# A nanobody against a MarR family regulator from Aurantimonas

A surface that mixes helices, strands and loops poses a mixed chemical problem. Exposed backbone groups need hydrogen-bond partners when water is displaced, nonpolar patches need a matching shape, and charges need compatible neighbours. Here the surface belongs to a DNA-binding MarR family transcriptional regulator from Aurantimonas, and the binder is a nanobody.

Target sequence: MPKIKNPSTTQLLPKIFAINRSIRGLMGLKLAEIGLYPGQDELLLALSPETGTNVSRLADSLRIRPSTVSKMVRYLAAQGLVERAGDPHDARLTFICITPSGTEMQRRIKEVWQSIEQGFREMDDRNRVERDLRLIEEFLRKPRSSS

Starting nanobody: EVQLVESGGGVVQPGGSLRLSCAASGFTLSTLNTYWYRQAAGIERELIASITRSGRTSYVDSVKGRFTISRDNSENTMYLQMNSLRAEDTGLYYCARGRPIGGDASEYEGELKKYWGQGTLVTVSS

A model of the two together, with the target as the first chain:
Amino acid sequence: MPKIKNPSTTQLLPKIFAINRSIRGLMGLKLAEIGLYPGQDELLLALSPETGTNVSRLADSLRIRPSTVSKMVRYLAAQGLVERAGDPHDARLTFICITPSGTEMQRRIKEVWQSIEQGFREMDDRNRVERDLRLIEEFLRKPRSSS
Amino acid sequence: EVQLVESGGGVVQPGGSLRLSCAASGFTLSTLNTYWYRQAAGIERELIASITRSGRTSYVDSVKGRFTISRDNSENTMYLQMNSLRAEDTGLYYCARGRPIGGDASEYEGELKKYWGQGTLVTVSS
């Protein structure tokens, strides 16, 4: 097998990838304990108990493809966490609405997220870490136009 | 004219029961998903129960096993049977039909302008 050389600790991109993989692994385990797959937590948290939405708005909000949203919605509806509703006079308007069971799952998701956040709050130098992460985020959001 | 009128609220002791009614006019309840919400003082309105067009029900954990949503299509009326009432169940109870689309309620407003009844007050006190 070809040997992949580990990058030095001064290189940011490999570190960011390693952090992302670690977070995804931790989130996957904790979400599985409440019956969810990664990504379903963000979709459920984007829903309001007082209003409906549609696939297009969810896709834009989550920055993912509408087909991915549709697949997740079908899955969550089978679990009774969301429901589809339509305008009874225009079948082209399909709304996604959270169910009461889904709102309980939102609470459980927030508890999962909070448990991870509690671990971060116990880190040494947390405020410095937060500032550095913000700098990285701002750098990555910078437009890549003519410059 | 589309209307939803809640009734059946009142004062009851802990452990007691009440049956709330939501009488609908101007539309047929079984053609839409319909909902019960409650709002205690100082708290956001909470979705607590739903019944779909096909009759499938859903509840939040705090009321599951104590509250039962149902529909009588011959009377065009939805009900919420509330048993084993607790002090924390005190609040204003609303029935609702449909939901506006989030962020732009006007997109759902066509024929379905009235989403809420006026509410009926439930007080659970010793």
């Amino acid at each position: 097998m070809p040997k992949i050389k580990n990058p030095s600790t001064t290189q940011l991109l490999p570190k960011i990838f390693a952090i992302n993989r670690s977070i995804r692994g931790l989130m996957g385990l904790k979400l599985a304990e409440i019956g969810l797959y990664p990504g379903q937590d963000e979709l459920l948290l984007a829903l309001s108990p007082e209003t409906g939405t549609n696939v297009s708005r969810l896709a834009d909000s989550l920055r993912i493809r509408p087909s991915t949203v549709s697949k997740m919605v079908r899955y969550l509806a089978a679990q009774g966490l969301v429901e589809r509703a339509g305008d009874p006079h225009d079948a082209r308007l399909t709304f996604i609405c959270i169910t009461p069971s889904g709102t309980e799952m939102q609470r459980r998701i927030k508890e999962v997220w909070q448990s991870i956040e509690q671990g971060f709050r116990e880190m040494d130098d947390r405020n410095r870490v937060e500032r550095d992460l913000r700098l990285i985020e701002e750098f990555l959001r910078k437009p890549r136009s003519s410059s | 004219e589309v209307q939803l009128v809640e009734s059946g609220g009142g004062v009851v002791q802990p452990g007691g029961s009440l049956r709330l009614s939501c009488a609908a006019s101007g539309f047929t309840l079984s053609t839409l998903n319909t909902y019960w919400y409650r709002q205690a003082a100082g708290i956001e309105r909470e979705l607590i129960a739903s019944i779909t067009r096909s009759g499938r029900t859903s509840y939040v954990d705090s009321v599951k096993g104590r509250f039962t949503i149902s529909r009588d299509n011959s009377e065009n009326t939805m009900y919420l049977q509330m048993n084993s009432l607790r002090a924390e169940d005190t609040g204003l109870y609303y029935c609702a039909r449909g939901r506006p689309i989030g962020g732009d309620a006007s997109e759902y407003e066509g024929e379905l302008k009235k989403y809420w009844g006026q509410g009926t007050l439930v007080t659970v006190s010793s």

Numbering runs sequentially along each chain and follows no antibody scheme. However plausible, the structures and binding effects described are computed, not measured. Each variant is made from, and compared with, the best design so far, called the reference.

## R99P and I101V

Both substitutions fall in CDR3, the binder's third variable loop. R99 hydrogen-bonds to the backbone of target P49 and I98 and lies against P49, E50, T51 and C97, while I101 touches target G52 and F95. Given this pair, the binder is predicted to bind worse. No reliable pose emerges to apportion the loss, and the starting design remains the reference.

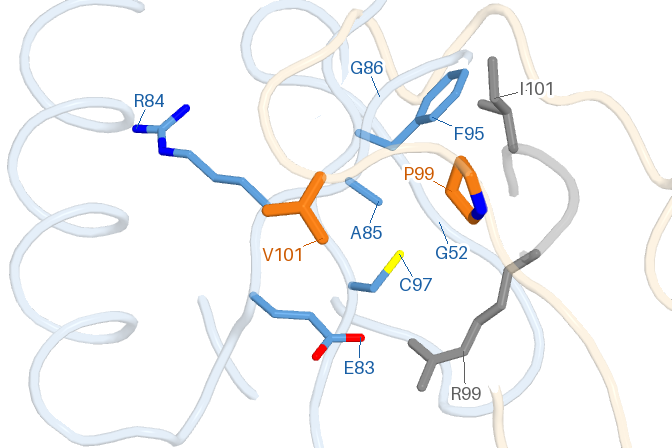
R99P and I101V laid onto the earlier pose near target G52, F95 and C97, with old side chains gray, new ones orange and target residues blue. The close-ups each come from a single predicted structure, whose polar contacts are dashed; a bond that most other predictions lack is treated as absent in the text.

## R99P

Consider R99P alone, which removes the arginine's bonds to the target backbone and is predicted to worsen binding. The pose is again uncertain. Proline cannot donate hydrogen bonds and restricts the loop, and either property could be responsible. The reference keeps R99.

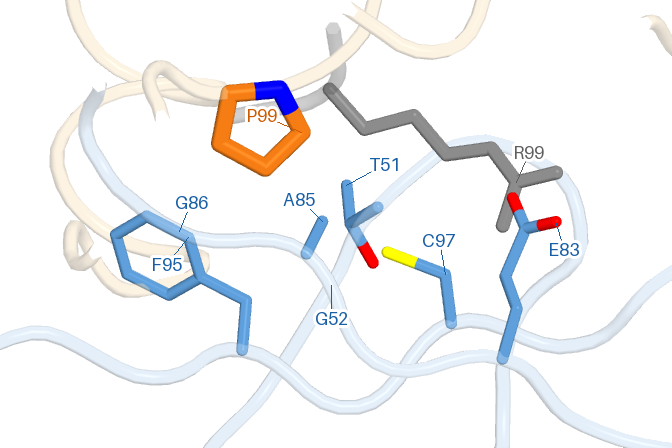
R99P laid onto the earlier pose near target T51, G52 and C97.

## S50L and S58L

In CDR2, both serines touch target P100, and S58 hydrogen-bonds to the side chain and backbone of target S101. Two leucines, when placed in the reference, shift predicted binding unfavorably. There is no dependable pose, but added bulk and the missing hydroxyl at 58 are plausible causes. Neither is retained.

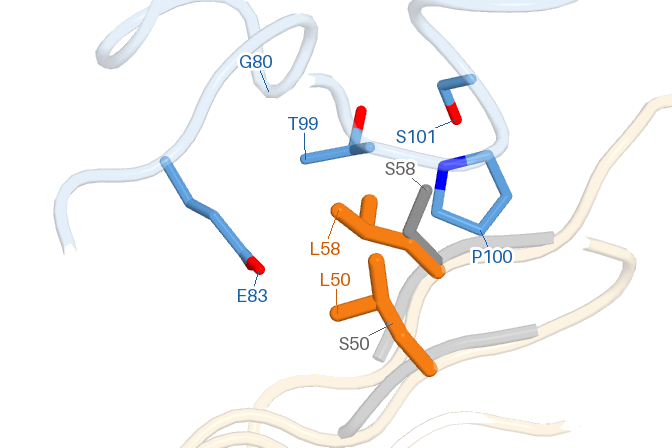
S50L and S58L laid onto the earlier pose near target T99, P100 and S101.

## S58D and E111Y

Binder S58 bonds to target S101, whereas E111 in CDR3 has no lasting contact. The variant with S58D and E111Y is predicted to gain greatly in affinity and becomes the reference.

The pose shifts. D58 keeps the serine's bonds and also rests against target S101. Y111 pairs its backbone with that of target G52 and covers G52, A85, G86, F95 and C97. A carboxylate should suit the start of a helix, where backbone amides are exposed, and a ring should suit the largely nonpolar patch, but their contributions cannot be separated.

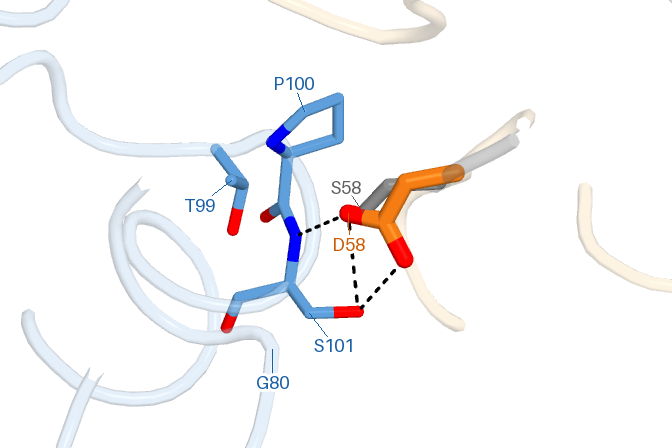
S58D beside target T99, P100 and S101.

## L112Y

In the shifted pose, L112 of CDR3 only grazes target E50 and T51. If L112Y is introduced, binding is expected to improve, and the substitution is carried forward.

Y112 takes over the backbone bond to target G52 and the patch around F95, while Y111 leaves F95 and lies on target R57. Binder K114 gains bonds to the backbone of target P49 and E50. Reaching the patch from position 112 probably seats the loop better.

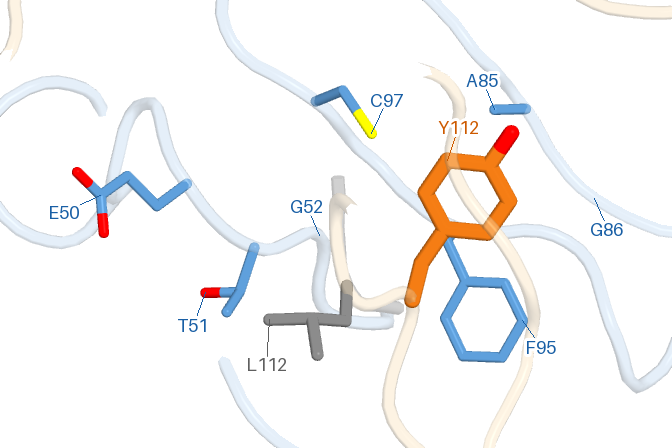
L112Y beside target G52, A85, F95 and C97.

## E109G, Y111L and Y112F

Within CDR3, the E109 backbone bonds to target R57, Y111 leans on that arginine, and Y112 covers the patch. Here is what the three substitutions do in the model: they leave affinity about the same, so the reference stands.

G109 only brushes target N54 and R57, L111 still meets R57, and F112 preserves the G52 bond and most of the packing. This suggests that the hydroxyl at 112 is dispensable.

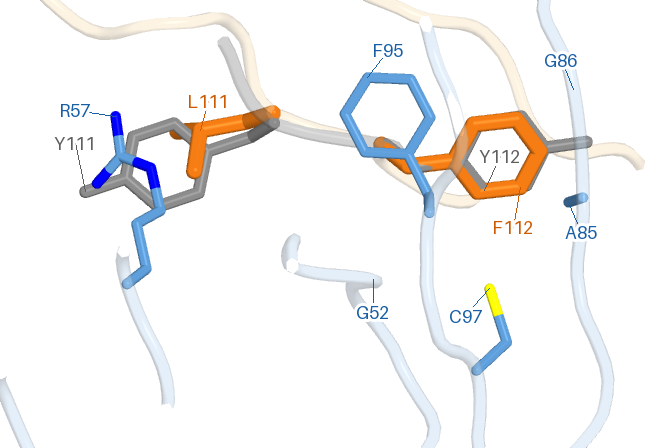
Y112F and Y111L with target G52, R57, F95 and C97.

## T31D, L32Y and E107Y

T31 and L32 in CDR1 and E107 in CDR3 have no persistent target contacts in the reference. If the binder is given these substitutions, it is predicted to bind better, and all three are adopted.

D31 and Y32 meet target P88. Y107 rests on target S56 and bonds through its backbone to N54. Binder R45 gains a salt bridge to target E50, as K114 loses its backbone bond there. The broader footprint probably helps, though no single substitution can take the credit.

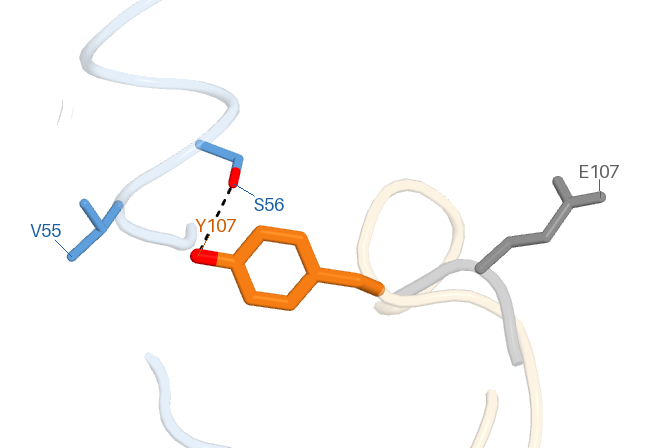
E107Y beside target V55 and S56.

## D58A and G103F

Binder D58 now hydrogen-bonds to target T99 and S101, while G103 in CDR3 scarcely reaches target L93. Consider D58A with G103F, a pairing expected to worsen binding sharply. It yields no reliable pose and is discarded. Alanine cannot make the carboxylate's bonds, but phenylalanine in place of glycine could also distort CDR3.

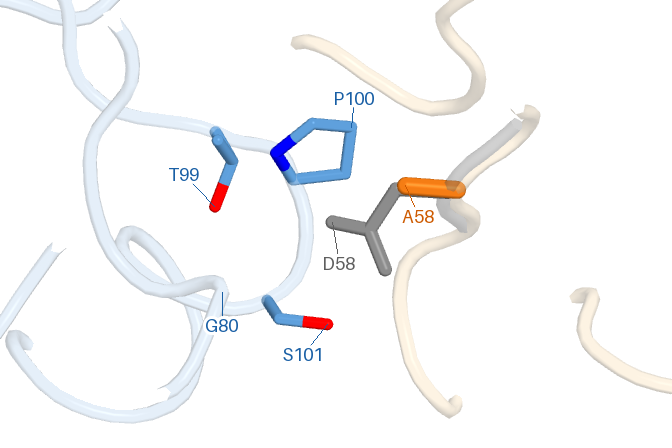
D58A laid onto the earlier pose near target T99, P100 and S101.

## D58N, D104S and Y108S

D58 again starts bonded to target T99 and S101. In CDR3, D104 forms a salt bridge with target R92 near the like-charged D90, and Y108 contacts target S56, R57 and D60. These substitutions, placed in the reference, shift predicted binding strongly for the worse and are dropped.

The pose is unresolved. Asparagine keeps aspartate's shape without its charge, so charge at 58 may matter, but removing the salt bridge or the ring could equally explain the loss.

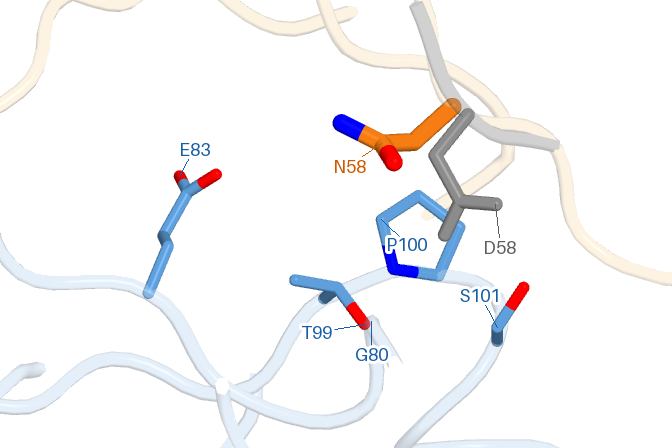
D58N laid onto the earlier pose near target T99, P100 and S101.

## N33H

N33 in CDR1 hydrogen-bonds to target E83. The N33H variant is predicted to keep roughly the affinity of the reference. Histidine bonds instead to the backbone of target R84 and touches A85, apparently an even exchange. N33 stays.

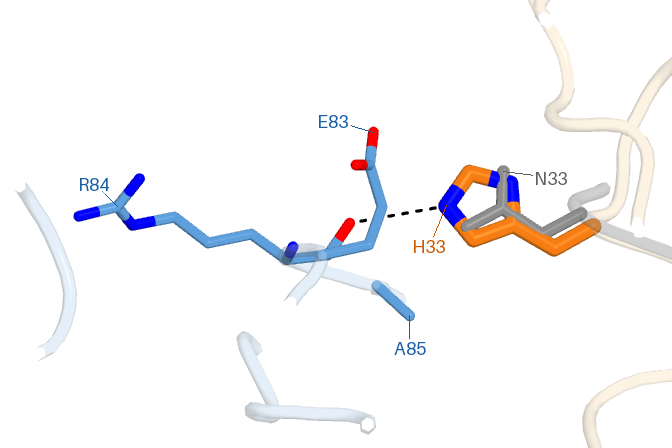
N33H beside target E83, R84 and A85.

## G102D, G110K and Y112L

In CDR3, G102 lightly touches target L93, the G110 backbone bonds to target R57, and Y112 occupies the patch. If these substitutions are introduced, modelled binding weakens greatly, and none is kept.

The binder shifts. D102 only skims target G52, R57 and F95, K110 finds no steady partner, and L112 leaves the patch to graze target E50. Losing the ring is a likely cause, although either glycine replacement may contribute.

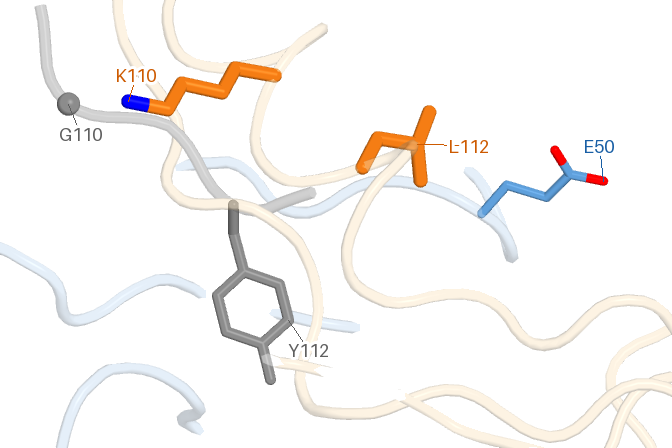
Y112L and G110K with target E50, the old binder laid onto the new pose.

## G110Y and Y111F

Both binder residues engage target R57, G110 through its backbone and Y111 by packing. Here is what this pair does to the binder: it leaves computed affinity essentially unchanged.

Both interactions survive, and Y110 also reaches target L93 and F95. Position 110 can evidently accommodate a large residue, but the contacts do not explain why the added packing brings no gain. The reference is retained.

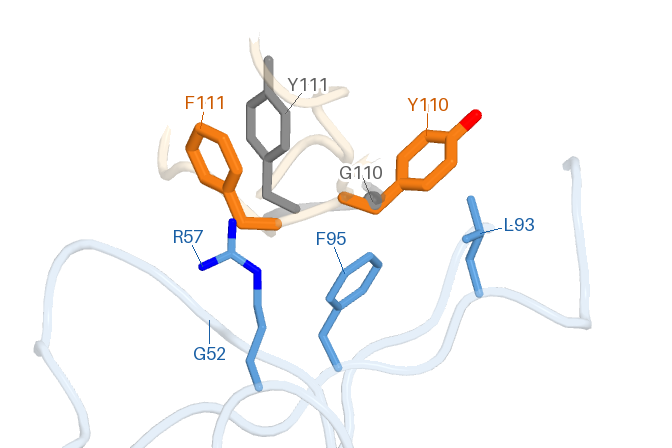
G110Y and Y111F with target R57, L93 and F95.

## G110L

This substitution replaces only the glycine whose backbone bonds to target R57. Given G110L, the binder is expected to bind worse, so glycine stays.

L110 makes no stable contact, and the backbone bonds from binder Y107 to target N54 and from Y108 to target R57 also disappear. Since tyrosine is tolerated alongside Y111F, size alone is an unlikely cause. Leucine may favor a loop shape that withdraws these backbone groups.

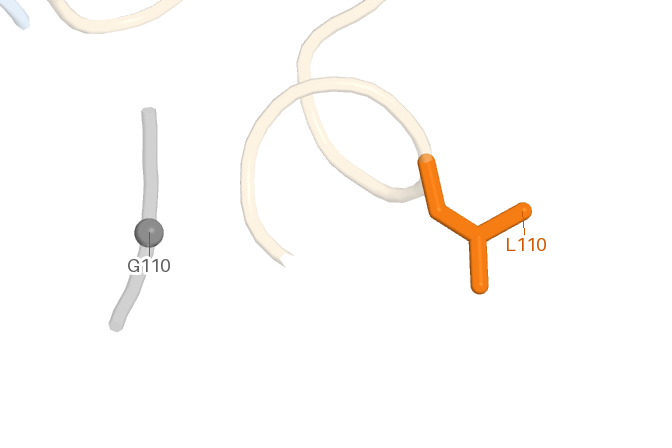
G110L, the old binder laid onto the new pose, with no target residue near enough to draw.

## Y111E

Binder Y111 lies against target R57. Consider Y111E, which in the prediction tends to leave binding alone.

Despite its opposite charge, E111 only brushes target R57, along with F95. Binder Y108, E109 and K114 gain hydrogen bonds, while Y35 and D61 lose bonds, and these changes may cancel. With Y112 on the patch, a ring at 111 seems optional. The reference is unchanged.

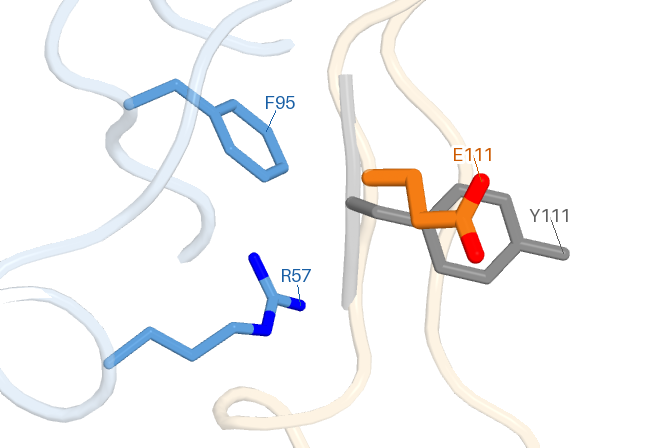
Y111E beside target R57 and F95.

## Y112N

Binder Y112 pairs its backbone with target G52 and covers G52, A85, F95 and C97. Y112N, when placed in the reference, causes a large unfavorable shift in predicted binding and is rejected.

The pose moves, N112 holds no steady contact, and framework residues Y37, L47 and V60 each lose some packing. Even the G52 bond goes, although asparagine has the same backbone groups. Because phenylalanine preserves that bond and leucine does not, an aromatic ring probably holds the backbone in place.

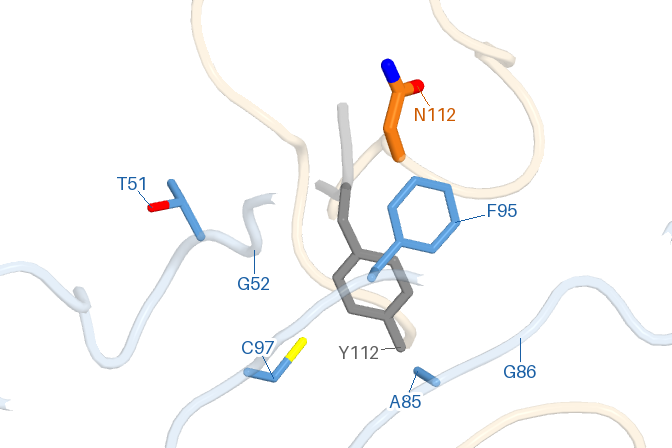
Y112N with target G52, A85, F95 and C97.

## G102D

G102 in CDR3 makes only glancing contact with target L93. Here is what G102D does alone: it lowers predicted affinity, and it is not adopted.

D102 has no lasting partner. Farther along the loop, Y107 and G110 lose their backbone bonds to target N54 and R57, and Y108 leaves target S56. Glycine may permit a loop conformation that aspartate disfavors.

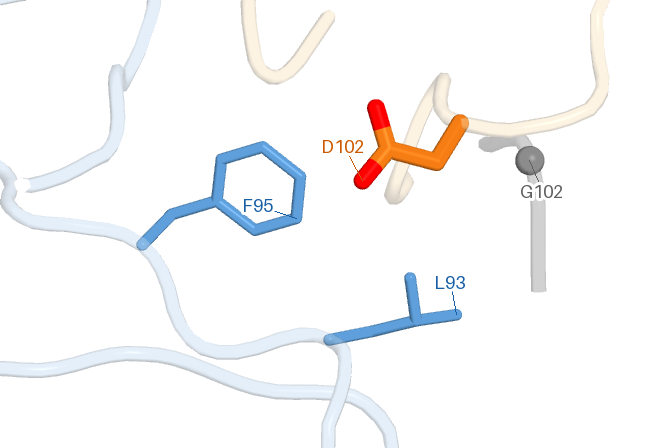
G102D with target L93 and F95.

## The resulting design

The best design carries T31D, L32Y, S58D, E107Y, E111Y and L112Y. It is predicted to bind far better than the starting nanobody, and its interface is modelled with confidence.

Final sequence: EVQLVESGGGVVQPGGSLRLSCAASGFTLSDYNTYWYRQAAGIERELIASITRSGRTDYVDSVKGRFTISRDNSENTMYLQMNSLRAEDTGLYYCARGRPIGGDASYYEGYYKKYWGQGTLVTVSS

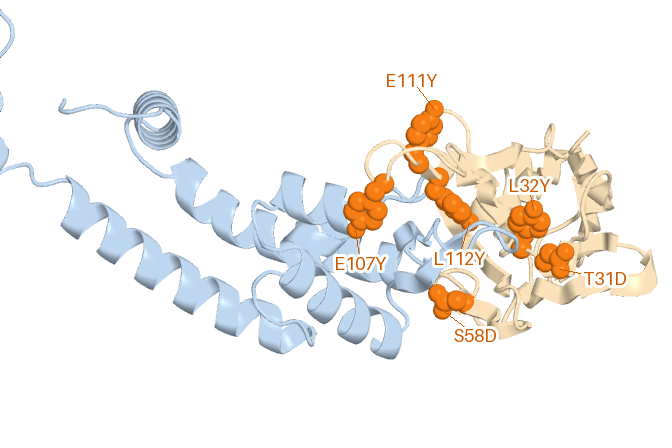
The final complex, with the target pale blue, the binder pale orange and side chains that differ from the start as orange spheres.

## What the target asks of a binder

The predictions most clearly favor an aromatic residue at binder position 112, tyrosine or apparently phenylalanine, covering target A85, F95 and C97 while its backbone pairs with G52. They also favor aspartate at 58, facing target T99 and S101, although that position is never changed alone. D31, Y32 and Y107 help as a group, plausibly by reaching target P88, N54 and S56. Position 33 accepts asparagine or histidine, and 111 accepts aromatic, aliphatic or acidic side chains once 112 fills the patch.

The predictions disfavor asparagine or leucine at 112, the combinations that put leucine, alanine or asparagine at 58, and proline at 99 in the starting design. They also argue against G102D and G110L, which appear to pull the CDR3 backbone away from target N54 and R57.